Substitutions in a minibinder against a Phnomibacter nucleotidyltransferase

The target was a nucleotidyltransferase from Phnomibacter.

Target sequence: MHPIIDNNKKAIIELCKQHGIASLCVFGSVLRNDFGPESDVDFLVSYVPDQSQLEKFDAFLSLKNNLEHLLKRDVDLLDAESIDNKYLRFFINQEKQLLYGEA

Starting binder: RSEREKVRRVARYLRQEARKVLAEFEAMESEEEAELLFEAVKGGEAGYHMGQAMKYAPPESAREAIRLIRRILAMSDEELERFVREMAAQ

All structures and effects on binding described here were computed rather than measured.

R9F+V84L in the binder was predicted to strongly disfavor binding. In the first helix, R9 had formed a salt bridge with target D58, hydrogen-bonded to the D58 backbone and target S62, and rested against target L61, whereas V84 only grazed target L54. The variant could not be placed reliably. Phenylalanine cannot supply arginine's polar bonds, a plausible cause, although V84L may have contributed. The starting binder remained the working design.

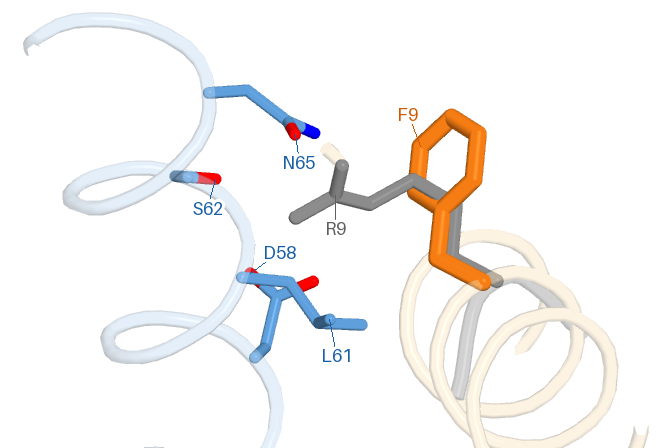
R9F overlaid on the earlier pose, with the old side chain gray, the new one orange, and target D58, L61, S62 and N65 blue. Only one of the repeated predictions is pictured each time, with dashes for its possible hydrogen bonds; the text follows the consensus of the predictions, so the two can differ.

Our model estimated that V10L+Q52R diminished binding, and the pair was dropped. Leucine at binder position 10 still met target F57, but arginine at 52, in the third helix, gave up glutamine's contact with that ring and its hydrogen bond to target S82. Binder H49 and A88 also lost contacts with F57, suggesting a looser fit around it.

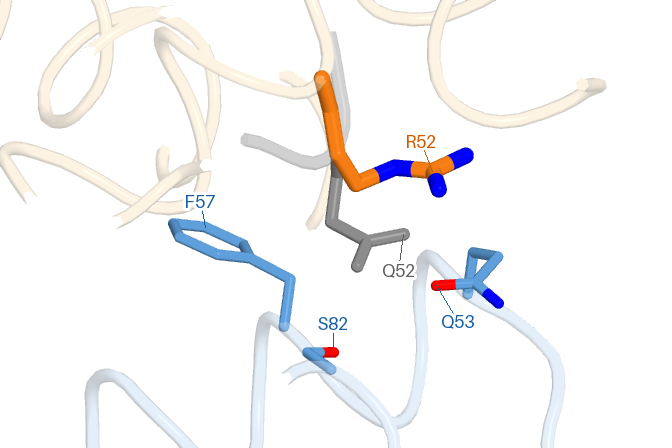
Q52R beside target Q53, F57 and S82.

For the A88L variant, predicted binding deteriorated sharply, so alanine stayed. In the binder's fifth helix, A88 had nestled against target Q53, L54 and F57. No dependable pose emerged with leucine, which may be too large for that space.

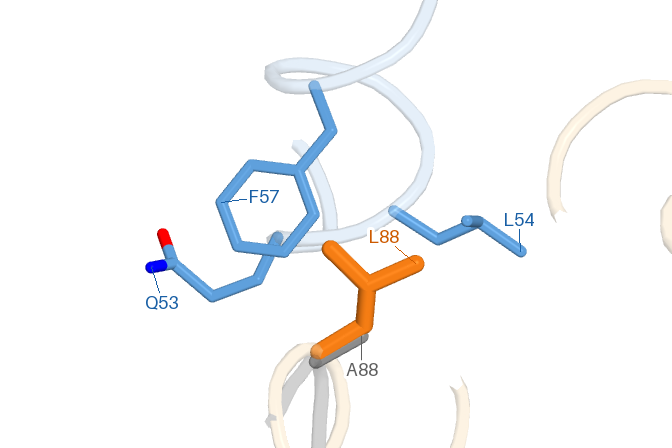
A88L overlaid on the earlier pose, with target Q53, L54 and F57.

Following Q52H, modelled binding was enhanced, and this variant became the working design. Histidine kept the contact with target F57 without the hydrogen bond to target S82, while binder Y48 gained a hydrogen bond to target Q53. The S82 bond thus seemed dispensable, and a compact ring may suit F57 better than flexible glutamine or arginine.

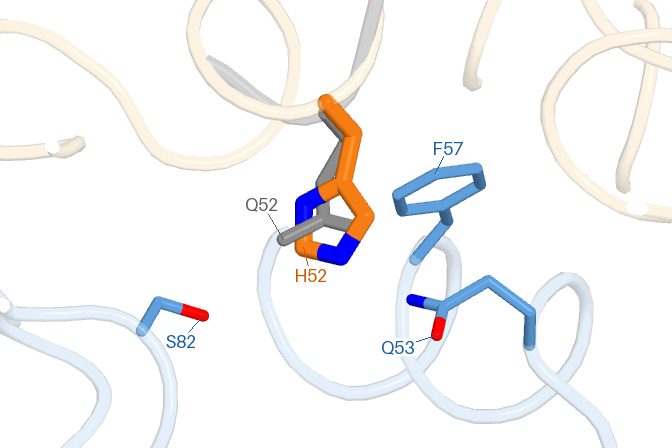
Q52H with target Q53, F57 and S82.

The predicted consequence of Y13F+K55L was greatly weakened binding, and neither was kept. Binder Y13 had lain against target L61 and K64; phenylalanine instead met F57, F60 and L61. Binder position 55 lost its light touch on target S82 and D84. The pose shifted, removing hydrogen bonds from binder R9 and bringing binder E45 near the similarly negative target D76. These costs may have outweighed the added hydrophobic contact.

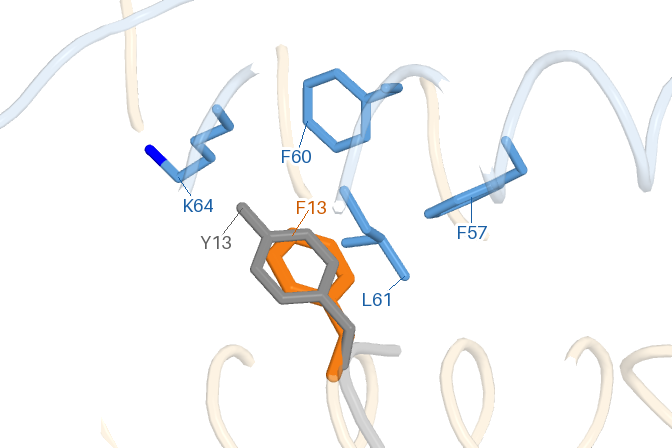
Y13F among target F57, F60, L61 and K64.

For R9K+A88F, the computed call was far worse, and the working design stood. No trustworthy pose was found. Lysine retains the positive charge that suits target D58 but lacks arginine's broad hydrogen-bonding group, while phenylalanine might crowd target Q53, L54 and F57. Since enlarging binder A88 alone had already been costly, the lysine could not be judged separately.

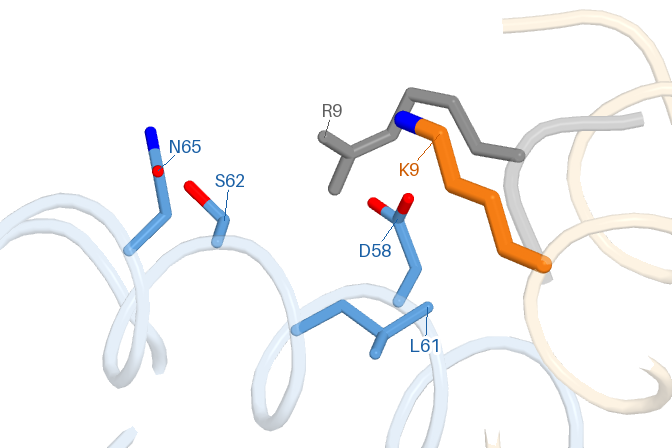
R9K near target D58, L61, S62 and N65.

G43S+M87L had a neutral influence on predicted binding and was not adopted. Serine at binder position 43, like glycine, only skimmed the target around S82 to D84. Leucine at 87 preserved methionine's contact with target F57, suggesting that either hydrophobic side chain could serve there.

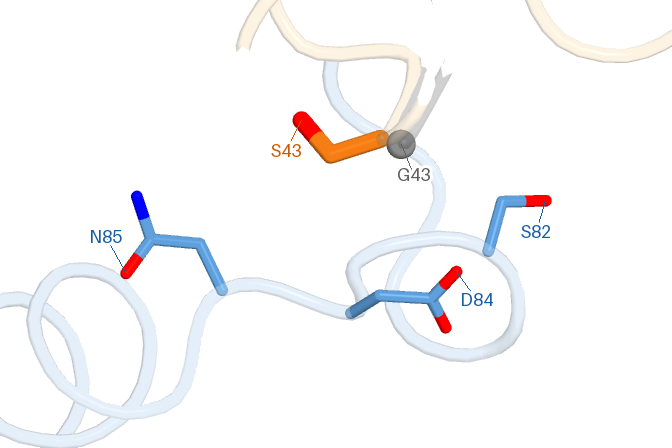
G43S alongside target S82, D84 and N85.

Our model estimated that E3V left binding essentially unchanged, so glutamate remained. Early in the binder's first helix, E3 had leaned on target L54, which valine scarcely reached. That contact probably contributed little.

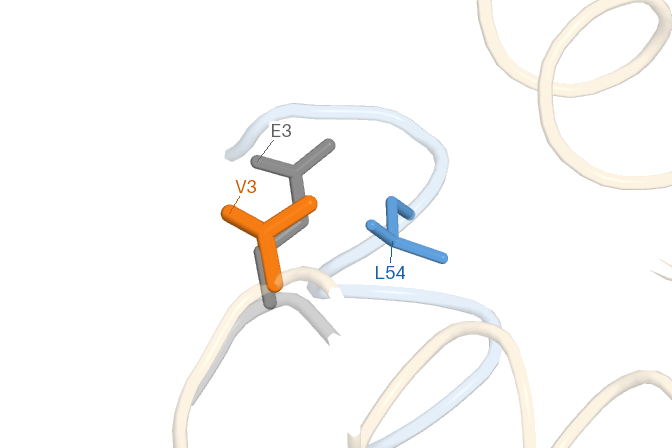
E3V next to target L54.

For the E45A variant, binding was expected to persist about unchanged, and it was set aside. The binder's loop residue E45 had hydrogen-bonded to target N85 and lain against target L88; alanine merely brushed target L78 and L88. Glutamate's contacts therefore appeared inessential in this design.

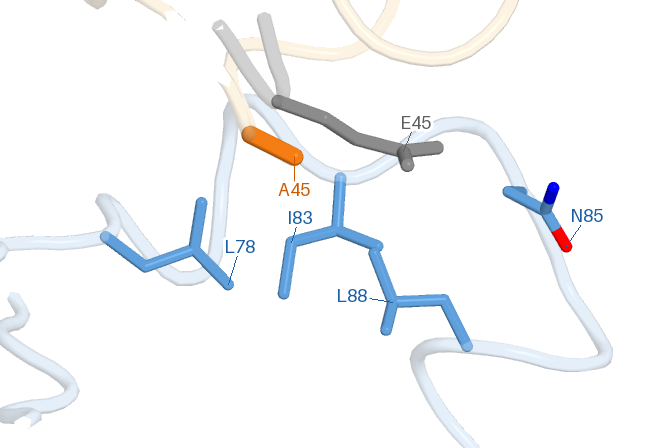
E45A with target L78, I83, N85 and L88.

Following R1W+R9A, computed binding was greatly reduced, and both arginines were retained. Each had formed a salt bridge with target D58. Tryptophan found no lasting contact, and alanine kept just a trace of contact with target L61. Leaving the acidic D58 without either positive partner was a likely cause.

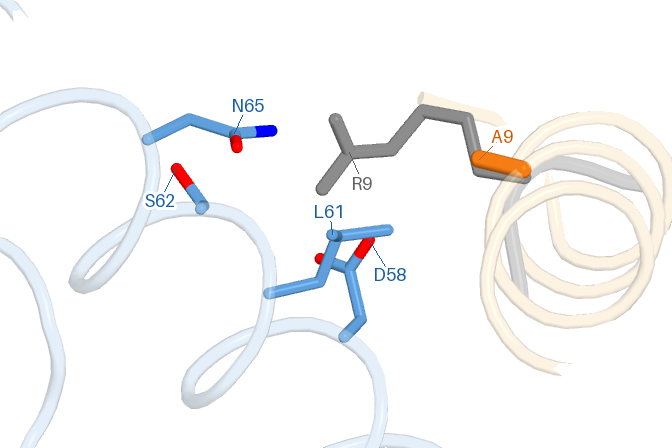
R9A facing target D58, L61, S62 and N65.

The modelled consequence of R9Y+E45W was much weaker binding, so the pair was discarded. Tyrosine still lay against target L61 and hydrogen-bonded to target N65, but the bonds to target D58 and S62 disappeared. Tryptophan kept contact with target L88 while losing the bond to N85. A neutral hydrogen bond may have been a poor replacement for the salt bridge, although bulk at binder position 45 could also have hurt.

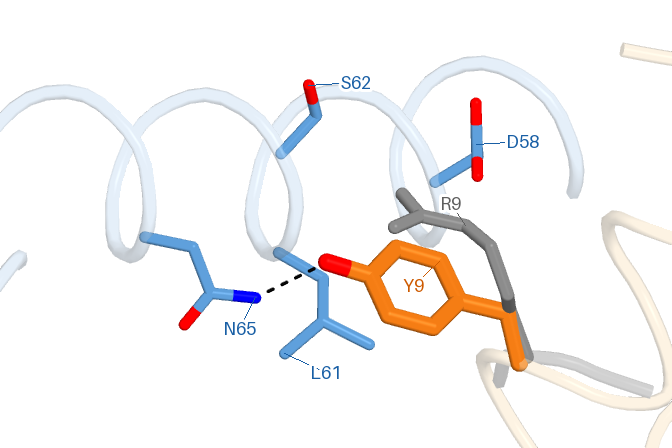
R9Y with target D58, L61, S62 and N65.

For R1I+G44A, the predicted call was no real difference, and the working design was unchanged. Isoleucine gave up the terminal arginine's salt bridge to target D58, and binder loop position 44 stayed at the fringe of the interface. Binder R9 lost its hydrogen bonds and its contact with target L61 but kept its own salt bridge, hinting that this was the more important link to D58.

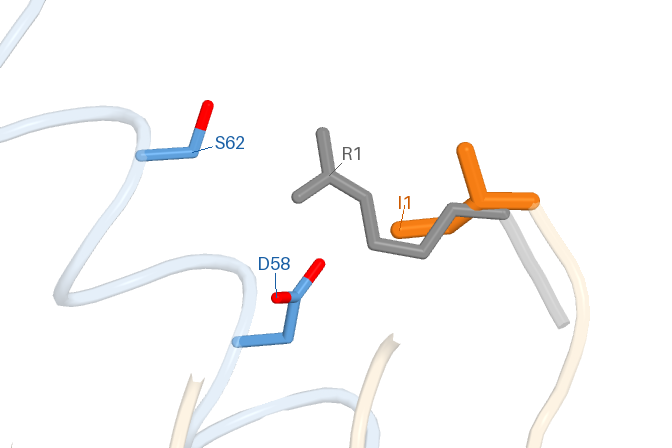
R1I near target D58 and S62.

A46M+H49Y was predicted to favor binding, and both entered the working design. Binder loop position 46 had no stable target contact before or after. In the third helix, tyrosine at 49 did what histidine had done, hydrogen-bonding to the backbone of target F57 and pressing against F57 and F60. Its larger ring may have covered that aromatic patch better, but the contacts did not explain the gain, especially as binder R9 and Y48 lost hydrogen bonds.

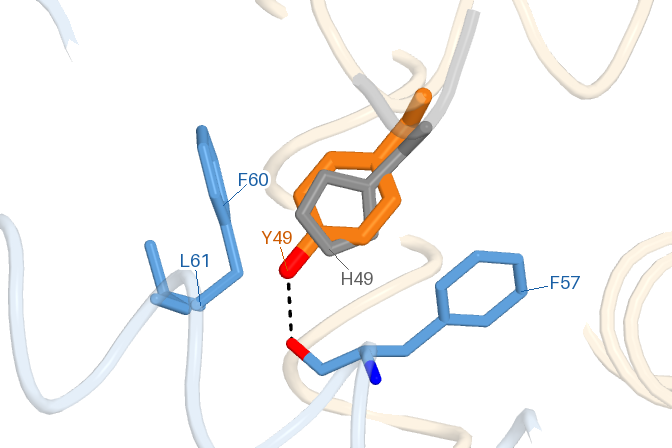
H49Y against target F57, F60 and L61.

Our model estimated that Y49N+M87I severely diminished binding, and neither was carried forward. Asparagine still touched target F57 but lost the backbone hydrogen bond and the contact with target F60. Isoleucine at 87 maintained contact with F57. The missing ring at binder position 49 seemed the likelier cause, though the substitutions were not separated.

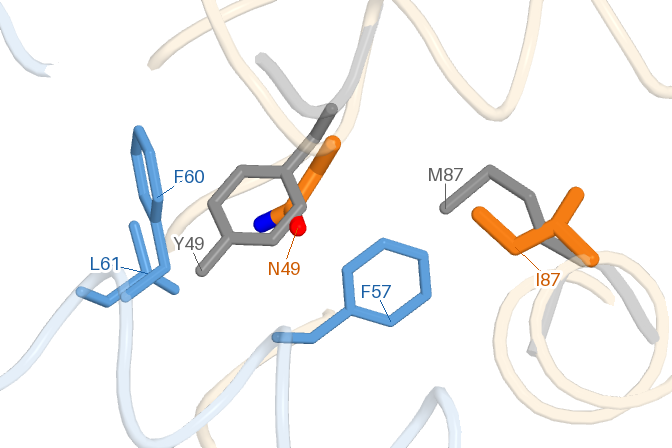
Y49N+M87I with target F57, F60 and L61.

For the V7I+K55N variant, predicted binding stayed about the same, and the pair was left out. Isoleucine in the binder's first helix met target L54 as valine had, with no apparent benefit from the extra carbon. Asparagine at 55 lost only lysine's faint contacts with target S82 and D84.

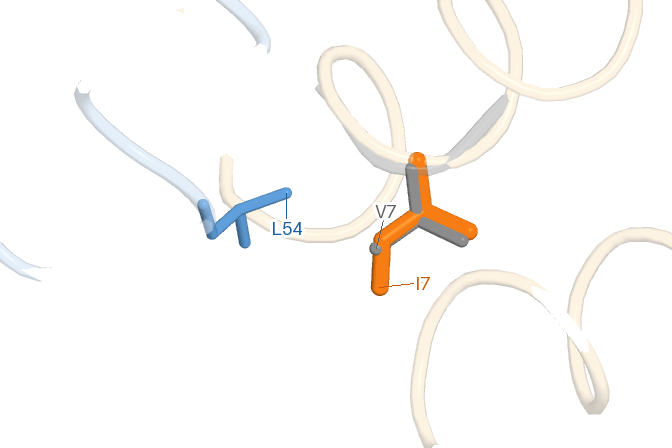
V7I beside target L54.

Following Y13E+G47A, computed binding was enhanced, and both joined the working design. Glutamate kept tyrosine's contact with target L61 but not with K64, so there was no sign of a new salt bridge to that lysine. Binder loop position 47 made no consistent contact either way. Elsewhere, hydrogen bonds appeared from binder R9 to target S62, from binder Y48 to target D79, and between the backbones of binder G43 and target D84. The benefit may have been indirect, perhaps through alanine stiffening the loop, but neither substitution was tried alone.

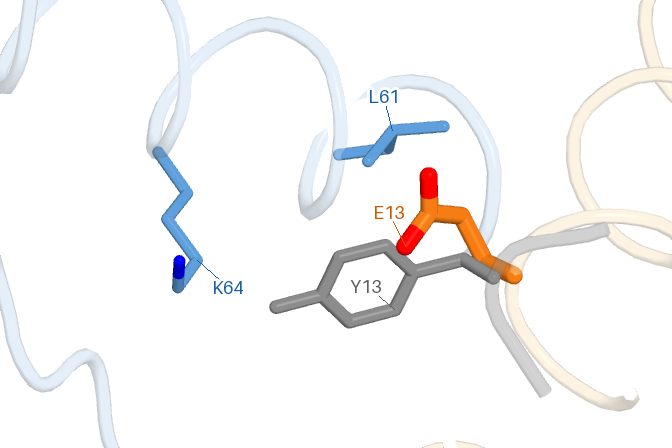
Y13E with target L61 and K64.

The predicted consequence of E45I was drastically weakened binding, so glutamate was kept. Binder E45 had engaged target N85 and L88, and the variant gave no reliable pose. Because alanine had been tolerated in an earlier working design, lost contacts alone seemed an insufficient explanation. Isoleucine, which branches close to the backbone, may have distorted the loop.

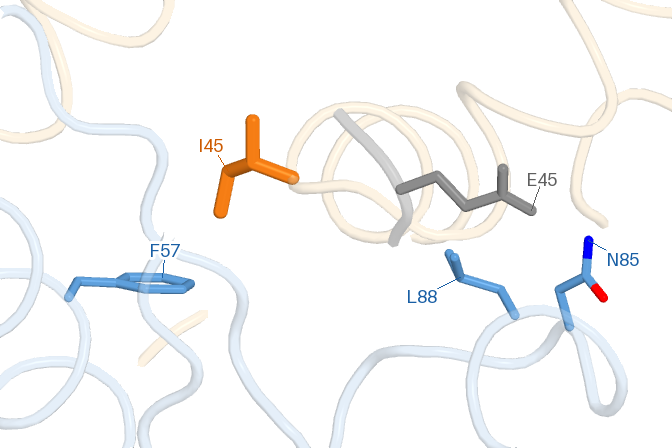
E45I overlaid on the earlier pose, with target F57, N85 and L88.

The best design overall carried Y13E+A46M+G47A+H49Y+Q52H. It had a confidently modelled interface and was predicted to bind far better than the starting binder.

Final binder: RSEREKVRRVARELRQEARKVLAEFEAMESEEEAELLFEAVKGGEMAYYMGHAMKYAPPESAREAIRLIRRILAMSDEELERFVREMAAQ

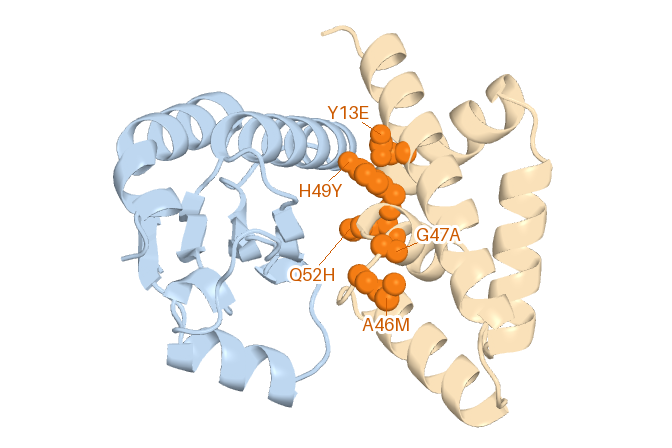
The final complex, with the target pale blue, the binder pale orange, and side chains that differ from the start as orange spheres.

Taken together, the predictions favored a binder that surrounded target F57 and F60 with rings and hydrophobic side chains. Binder Y48 and Y49 reached both residues while also making hydrogen bonds, and V10, H52 and M87 completed the cover of F57. The predictions also favored arginine at binder position 9 opposite target D58, and a small alanine at 88 against target Q53, L54 and F57. E13, M46 and A47 belonged to favorable pairs, though their individual roles remained uncertain.

Binder positions 1, 3, 7, 43 and 44 tolerated the substitutions tried. The changes to avoid, by these predictions, were enlarging A88 and placing isoleucine at 45. On the less direct evidence of paired substitutions, the same caution applied to replacing R9, removing the ring at 49 and putting arginine at 52.